Protein TusC homolog, from *Paraphotobacterium marinum*.

Target sequence: MRIKCYVRIFINGGSGGTVLRDIGFIFTTPPYFDNYARDGFDMLLSIASYTDNIKVFFVENAVLQLIKNQKANQIMYQDYLSKIRLLELYEIQQIFVCKDAINKRNLSRDCIYLIDDMKIVNQTIINNEIRLCKKILRF

Starting minibinder sequence: QDLEDFIAAHGPDEGLAELLERVQRYARRAANEPDDNRRENYEIFEDLAREVIEEWERRARERRAAAAQ

Backbone model:
Amino acid sequence: MRIKCYVRIFINGGSGGTVLRDIGFIFTTPPYFDNYARDGFDMLLSIASYTDNIKVFFVENAVLQLIKNQKANQIMYQDYLSKIRLLELYEIQQIFVCKDAINKRNLSRDCIYLIDDMKIVNQTIINNEIRLCKKILRF
Amino acid sequence: QDLEDFIAAHGPDEGLAELLERVQRYARRAANEPDDNRRENYEIFEDLAREVIEEWERRARERRAAAAQ
């Protein structure tokens, strides 16, 4: 069953008025840290059907959520991959991954699961995009 | 028409009911959440959900007004 494939309601009503500006979801914690990051994805996806103005950020230890084939936690790893694929299904186009966080953890680009709309950029660019958001939720 | 079909198939109820259920769940968690950031996230989510509901209601009113002409 496709989730939320119907006509999307555009909350930020184009060019003005009282509509919401970009909403930023910032993930900061590693996979399997607690269940709160799961709440973050739930909140994100429940709104995604109604607006195109969502930015998603993977910074700090959250870049570890994107690693392929984490053998020790295979069941929970599949849960995270399912959520990443849902971002693609909901056509979220503004997904930023911190290059500095990847480098600091000695991760290769080949070990990171990427979808077409992910942009690997430095923290300065991420900070600038965060400043443009009207509302920020941090997980 | 497409919005009416969506409401009939999912209700005003299925999509918005699921959203309201999540808001209620997170409101209960917020009441007992000691972490300020997590509590703020729940509050922001409630505000976002309210904006969605208000926009949906506004569009419904506009459709009724247009149909009356």

All structures, contacts and gains or losses in binding described here were computed, not measured.

**Candidate 1: Y42L**

The first mutation, Y42L, fell in the binder's third helix. In the parent, here the starting design, the Y42 ring lay against Y36 and M43 of the target.

Applied to the parent, Y42L was predicted to disfavor binding, and the parent was kept. L42 made only faint contact with the same two target residues, and the binder shifted in its predicted pose. Binder Y26 lost its contact with target D39, while binder L3 and E4 picked up contacts with target S46 and Y90. Leucine is greasy but lacks an aromatic ring, which probably left this spot less well filled.

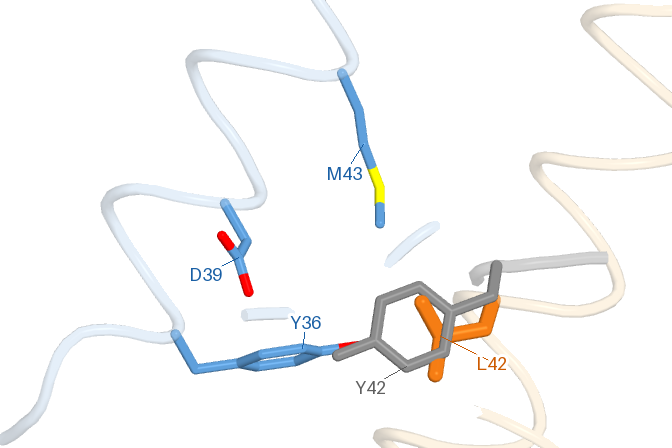
Close-up of Y42L, with the old side chain in gray, the new one in orange, and target residues Y36, D39 and M43 in blue. Here and below, any dashes link polar atoms that lie close in one sampled model; only those that persist from model to model count as bonds in the text.

**Candidate 2: E18W**

The mutation E18W lay in the second helix. In the parent, E18 made slight contact with target K4, a pairing of opposite charges but a weak one.

Set against the parent, E18W was predicted to match it, and it was not carried forward. W18 had no lasting contact with the target. Elsewhere, binder P12 reached target F10, and binder R22 and R25 both engaged target D42, R25 through a salt bridge. The position probably sat too far from the target surface for a large aromatic residue to be of use.

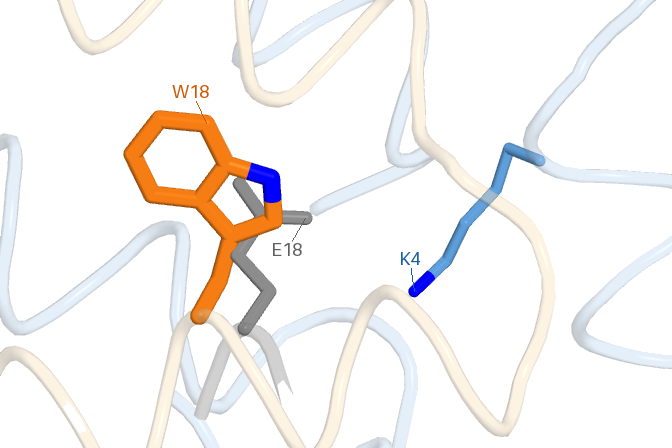
Close-up of E18W near target residue K4.

**Candidate 3: R59E**

The mutation R59E reversed a charge toward the end of the third helix. The side chain of R59 had hydrogen-bonded to the backbone of target F10.

Binding to the target, given R59E, was predicted to stay level, so the parent stood. E59 lost that hydrogen bond and only brushed target R8 and I9. Two contacts appeared elsewhere: binder Y26 hydrogen-bonded to target D42, and binder E51 formed a salt bridge with target K134. These may have offset the loss, though the contacts alone cannot prove it.

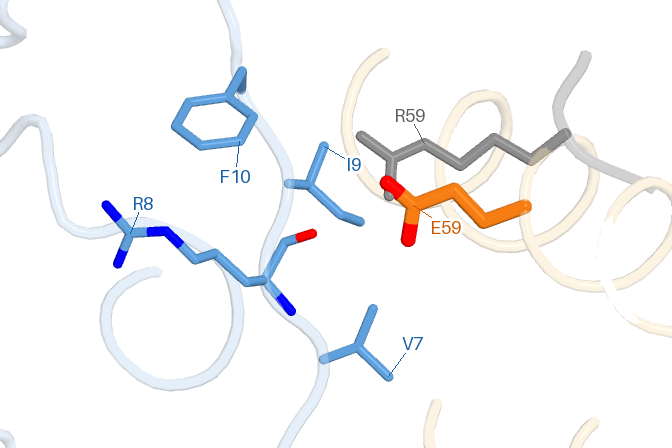
Close-up of R59E, with target residues V7, R8, I9 and F10.

**Candidate 4: R38Q**

The mutation R38Q replaced a charged residue in the third helix with a neutral, polar one. R38 had held a salt bridge with target D34 and lain against target Y36.

The R38Q form of the binder was predicted to grip the target more tightly, and it became the new parent. Q38 kept its contact with Y36 and added one with target F139. Binder Y26 now hydrogen-bonded to target D42, and binder E33 both hydrogen-bonded to and rested against Y36. In exchange, binder N41 lost its hydrogen bond to Y36, and binder Y42 its contact there. The likely reason is that an uncharged side chain suited the two aromatic target residues better than arginine did, even at the cost of a salt bridge.

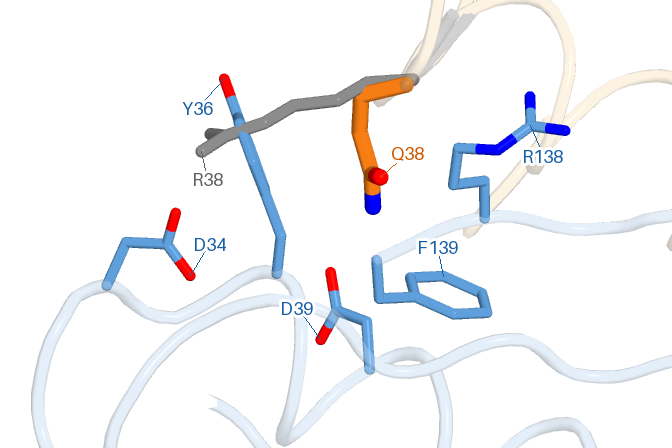
Close-up of R38Q, with target residues D34, Y36, D39, R138 and F139.

**Candidate 5: E55Q**

The mutation E55Q, in the third helix, removed a negative charge. In the new parent, E55 had no lasting contact with the target.

The binder bearing E55Q was predicted to engage the target as tightly as the parent did, and the parent was retained. Q55 grazed target I11, T18, V19 and L20, while the neighboring binder residue E51 settled against L20. Contacts this weak would be expected to change little.

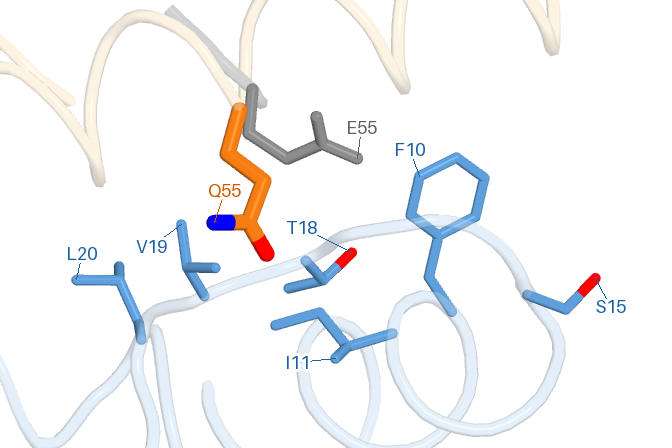
Close-up of E55Q, with target residues F10, I11, S15, T18, V19 and L20.

**Candidate 6: E4Q + E51Q + E55D**

This candidate joined E4Q in the first helix to E51Q and E55D in the third. In the parent, E4 rested against target Y6, E51 only grazed target V19, and E55 had no lasting contact.

The set was predicted to be a neutral change for binding and was not adopted. Q4 lost its contact with Y6, Q51 gained contacts with target T18 and L20, and D55 lightly touched F10 and I11. The small gains and losses may have cancelled, but the three mutations were not separated.

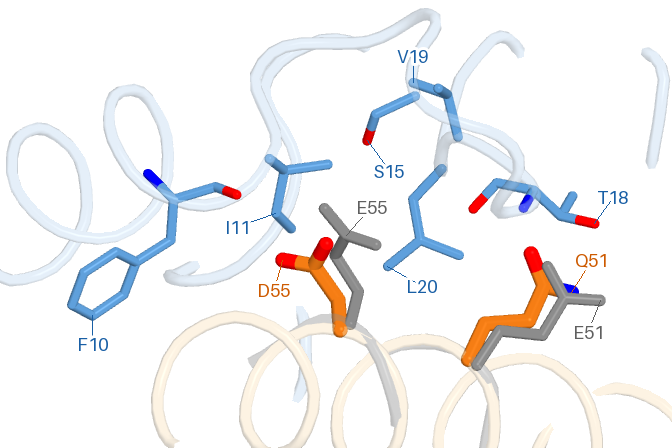
Close-up of E51Q and E55D, with target residues F10, I11, S15, T18, V19 and L20.

**Candidate 7: I7L + E33D + D35T**

Here I7L changed the first helix, while E33D and D35T changed the loop before the third. I7 had rested against target Y6. E33 had hydrogen-bonded to and lain against target Y36, which D35 also touched.

Applied to the parent, the set was predicted to disfavor binding, and the parent stood. L7 kept its contact with Y6, but D33 had no lasting contact and T35 only a faint one with Y36. The pose shifted, and binder Q38 lost target F139. Aspartate carries the same charge as glutamate on a shorter side chain, so reduced reach toward Y36 may have contributed. The trial could not assign the loss to any one mutation.

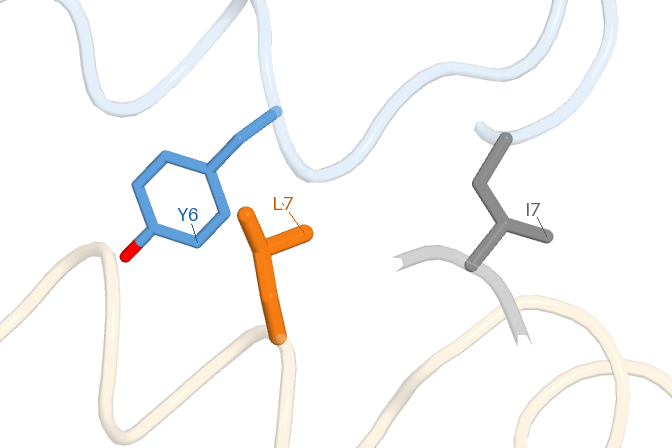
Close-up of I7L, with the old binder laid onto the new pose and target residue Y6 shown.

**Candidate 8: R22A**

The mutation R22A cut back a long, charged side chain in the second helix. R22 had formed a salt bridge with target D42 and lain against D42 and S46.

Set beside the parent, R22A was predicted to perform about equally, and it was not carried forward. A22 made only slight contact with S46, and binder Y26 lost its hydrogen bond to D42. Binder E51 gained a salt bridge with target K135, which may have compensated. In this context, at least, the R22 salt bridge did not appear decisive.

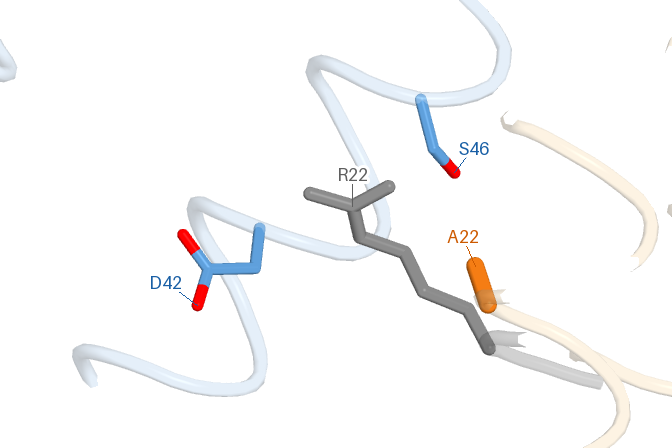
Close-up of R22A, with target residues D42 and S46.

**Candidate 9: L16V + R22K + L48E**

This set placed L16V and R22K in the second helix and L48E in the third. The backbone of L16 had hydrogen-bonded to target Y50, and its side chain lay against the same residue. R22 held its salt bridge with target D42, and L48 sat against target I23.

Binding to the target, given the three mutations, was predicted to rise, and the set became the new parent. V16 and K22 reproduced the contacts of the residues they replaced. E48 stayed against I23, reached target K134 and K135, and formed a salt bridge with K134, as did binder E51. The pose also shifted, bringing binder L19 against target I47. Negative charge beside two lysines is a plausible source of the gain, but the mutations were not tested singly.

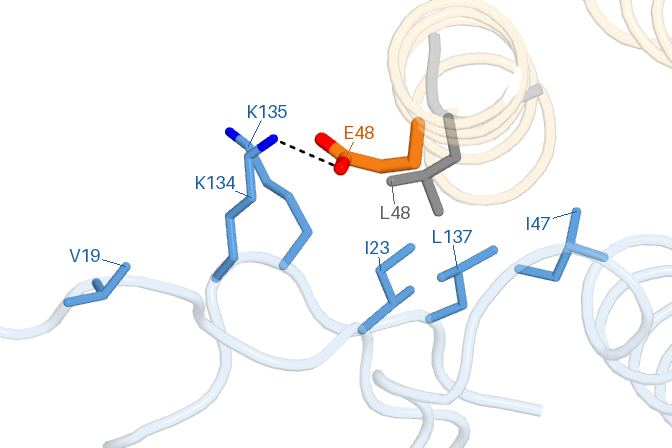
Close-up of L48E, with target residues V19, I23, I47, K134, K135 and L137.

**Candidate 10: N41S**

The mutation N41S shortened a polar side chain in the third helix. N41 had lain against target L137 and F139, and its side chain had hydrogen-bonded to the backbone of target R138.

The N41S form was predicted to grip the target much less tightly, and the parent was kept. S41 retained only L137. The pose shifted, and binder N37 lost its own hydrogen bond to the R138 backbone, while binder L19 and D35 lost contacts with I47 and Y36. Serine is polar too, but it is smaller and probably could not span the same distance.

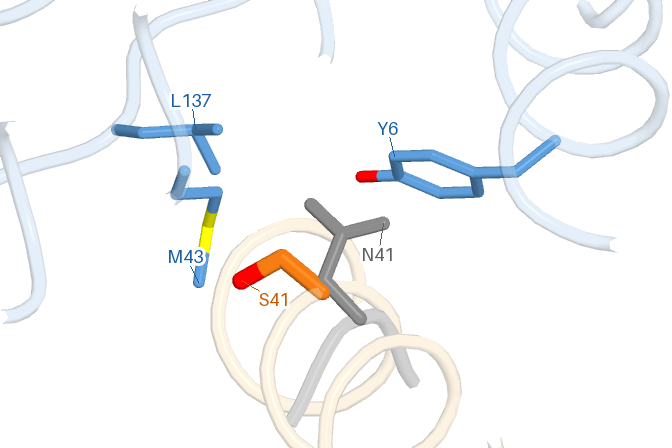
Close-up of N41S, with the old binder laid onto the new pose and target residues Y6, M43 and L137 shown.

**Candidate 11: Q38R + Y42A + E48I**

All three mutations, Q38R, Y42A and E48I, lay in the third helix. Q38 had touched target Y36 and F139. Y42 had hydrogen-bonded to target D39 and lain against M43. E48 had engaged target I23, K134 and K135, with a salt bridge to K134.

The binder bearing this set was predicted to engage the target less tightly than the parent did, and it was dropped. R38 regained a salt bridge with target D34 but lost F139, A42 had no lasting contact, and I48 kept hydrophobic contact with I23 and I47 without the salt bridge. Alanine's small size probably left the tyrosine site empty, though the other two changes may have mattered as well.

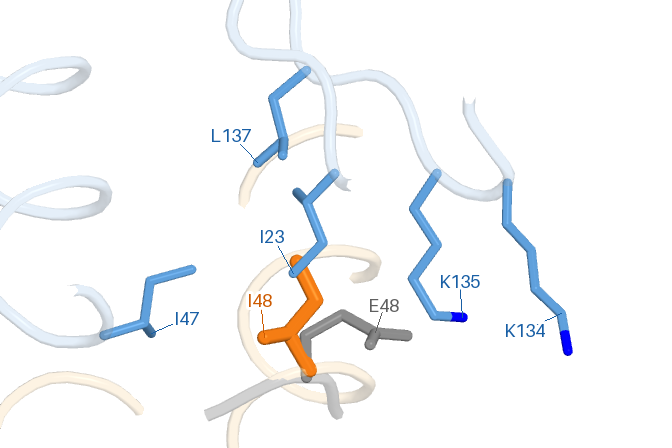
Close-up of E48I, with target residues I23, I47, K134, K135 and L137.

**Candidate 12: L19P + R29K + E33I**

This candidate combined L19P and R29K in the second helix with E33I in the following loop. L19 had lain against target S46, I47 and Y50, R29 had formed a salt bridge with target D39, and E33 had both hydrogen-bonded to and touched target Y36.

The set was predicted to be a downgrade to binding, and the parent stood. P19 kept only Y50. K29 preserved the salt bridge, and I33 still touched Y36 but without the hydrogen bond. The pose shifted, and binder V16 lost its contacts with Y50. Proline fits poorly within a helix, so L19P may have disturbed the second helix, but its share of the loss was not isolated.

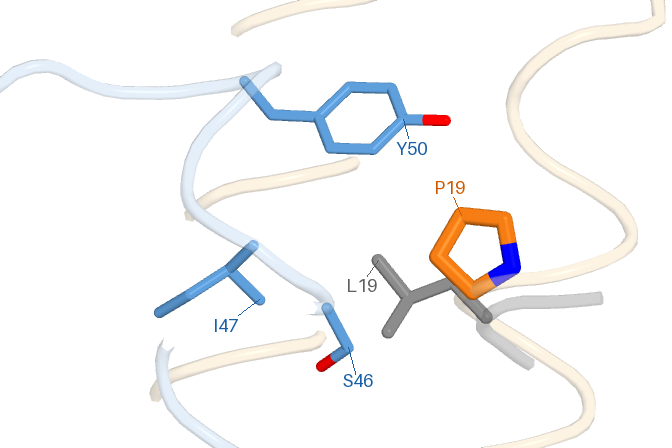
Close-up of L19P, with target residues S46, I47 and Y50.

**Candidate 13: K22V + E33S + N37V**

The mutations were K22V in the second helix, E33S in the loop and N37V in the third helix. K22 had formed a salt bridge with target D42 and touched S46, E33 had hydrogen-bonded to target Y36, and the N37 side chain had hydrogen-bonded to the backbone of target R138.

Applied to the parent, the set was predicted to disfavor binding and was not carried forward. V22 kept only S46, S33 just grazed Y36, and V37 made slight contact with R138. Binder V16 also lost its contacts with Y50. The set gave up three polar or charged interactions at once, a likely cause that cannot be divided among them.

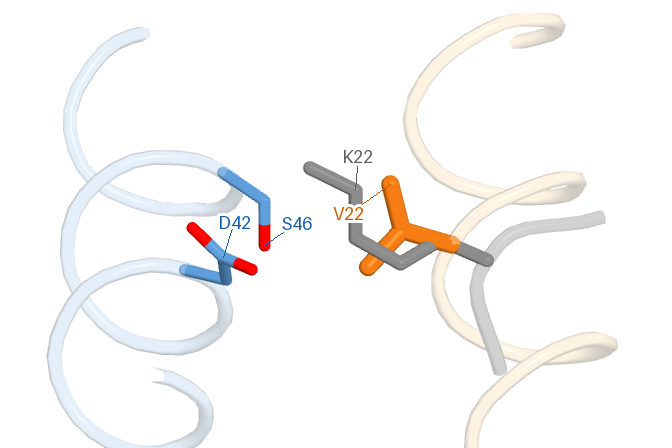
Close-up of K22V, with target residues D42 and S46.

**Candidate 14: G15F + F45Y + A49F**

This candidate added bulk through G15F in the second helix and F45Y and A49F in the third. The backbone of G15 had hydrogen-bonded to target Y50, F45 had lain against target M43 and I47, and A49 had only grazed I47.

Measured against the parent, the set was predicted to underperform, and the parent was kept. F15 and F49 now lay against Y50, and Y45 touched F25, M43, I47 and L137 and hydrogen-bonded to the M43 backbone. Yet the pose shifted, and the backbone hydrogen bonds from binder positions 15 and 16 to Y50 were lost. The added bulk may have forced that shift, although the gained contacts alone would not have suggested a loss.

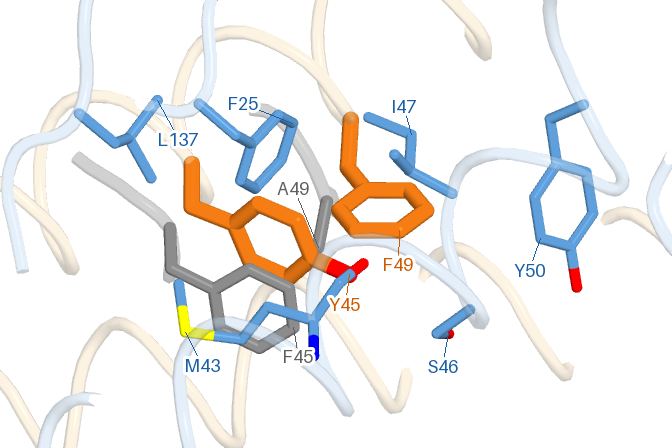
Close-up of F45Y and A49F, with target residues F25, M43, S46, I47, Y50 and L137.

**Candidate 15: Y26H**

The mutation Y26H replaced one aromatic residue with another in the second helix. Y26 had lain against target D39 and M43 and hydrogen-bonded to target D42.

Binding to the target, given Y26H, was predicted to drop, so the parent stood. H26 kept D39 and M43 but not the hydrogen bond, and binder V16 no longer touched Y50. Histidine's smaller ring may have filled the site less well. The missing hydrogen bond is only a partial explanation, since R22A had lost it too without a predicted penalty.

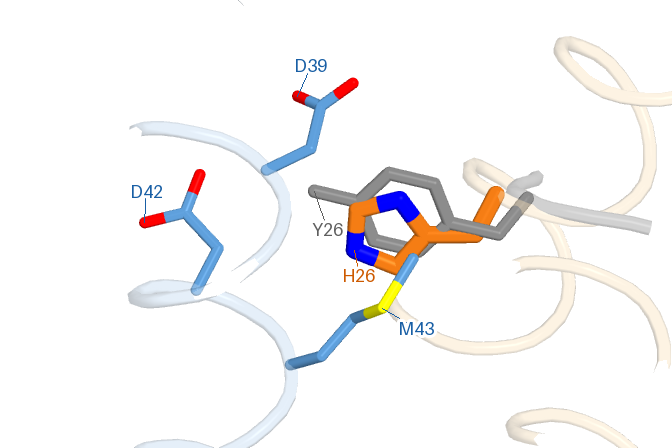
Close-up of Y26H, with target residues D39, D42 and M43.

**Candidate 16: L19M + Y26K + Q38N**

This set paired L19M and Y26K in the second helix with Q38N in the third. L19 had touched target S46, I47 and Y50, Y26 had engaged D39, D42 and M43, and Q38 had lain against Y36 and F139.

The resulting binder was predicted to grip the target much less tightly, and the parent was retained. M19 kept only S46. K26 formed salt bridges with D39 and D42 but lost M43, while N38 hydrogen-bonded to D39 and lost F139. The pose shifted, and the backbone hydrogen bonds to Y50 disappeared. The new charge pairs evidently did not make up for the lost contacts in the model, though no single mutation can be blamed.

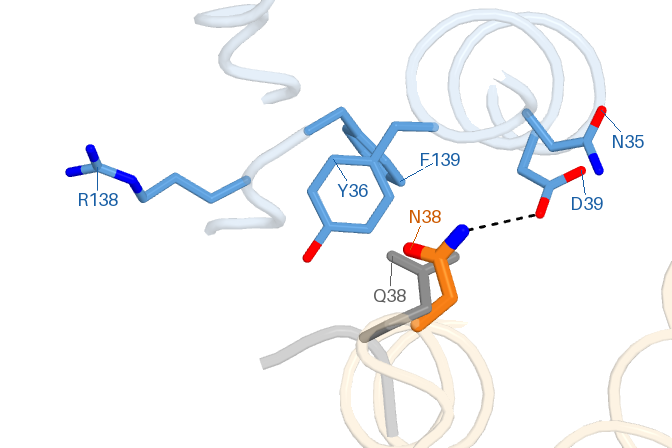
Close-up of Q38N, with target residues N35, Y36, D39, R138 and F139.

**Final design**

The best design overall was the parent established by candidate 9, which carried R38Q, L16V, R22K and L48E. It was predicted to bind far better than the starting design.

Final minibinder sequence: QDLEDFIAAHGPDEGVAELLEKVQRYARRAANEPDDNQRENYEIFEDEAREVIEEWERRARERRAAAAQ

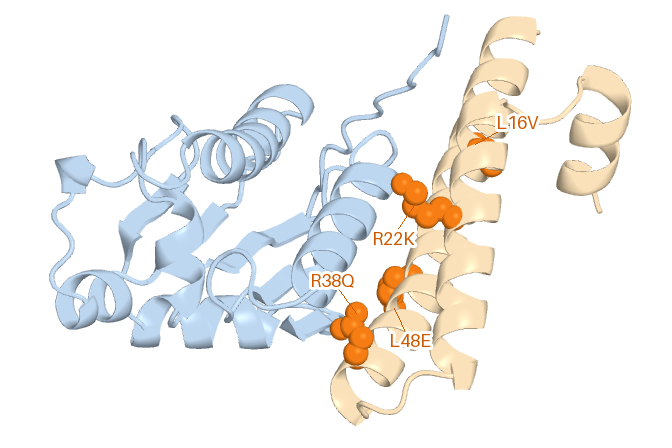
The whole final complex, with the target in pale blue, the binder in pale orange, and the side chains that differ from the start as orange spheres.

**What this target wants from a binder**

The predictions favored a third helix that presents polar and aromatic side chains in specific places. The clearest case was binder position 41, where asparagine spanned target L137, F139 and the R138 backbone, and serine alone was costly. Position 42 favored tyrosine beside target M43 and D39 or Y36: leucine alone was worse, and alanine appeared in a losing set. Position 26, in the second helix, favored tyrosine over histidine, and lysine there also belonged to a losing set.

At position 38, neutral glutamine was favored over arginine beside target Y36 and F139. Asparagine and a return to arginine both fell in losing sets. Glutamate at position 48 suited the lysines at target 134 and 135, but its benefit was never isolated.

Other lessons are more tentative. Leucine at 19, glutamate at 33 and asparagine at 37 were each replaced only in losing combinations, so keeping them is the cautious choice. A positive residue at 22 can pair with target D42, yet alanine was tolerated there in an earlier parent. Positions 18, 55 and 59 tolerated the single changes tried, and offered little to gain.

The predictions advise against trading a well-placed aromatic or polar side chain for a smaller one, against proline within the second helix, and against adding bulk near target Y50 at the expense of backbone hydrogen bonds. They also caution that a new salt bridge or a larger contact area does not by itself promise tighter predicted binding.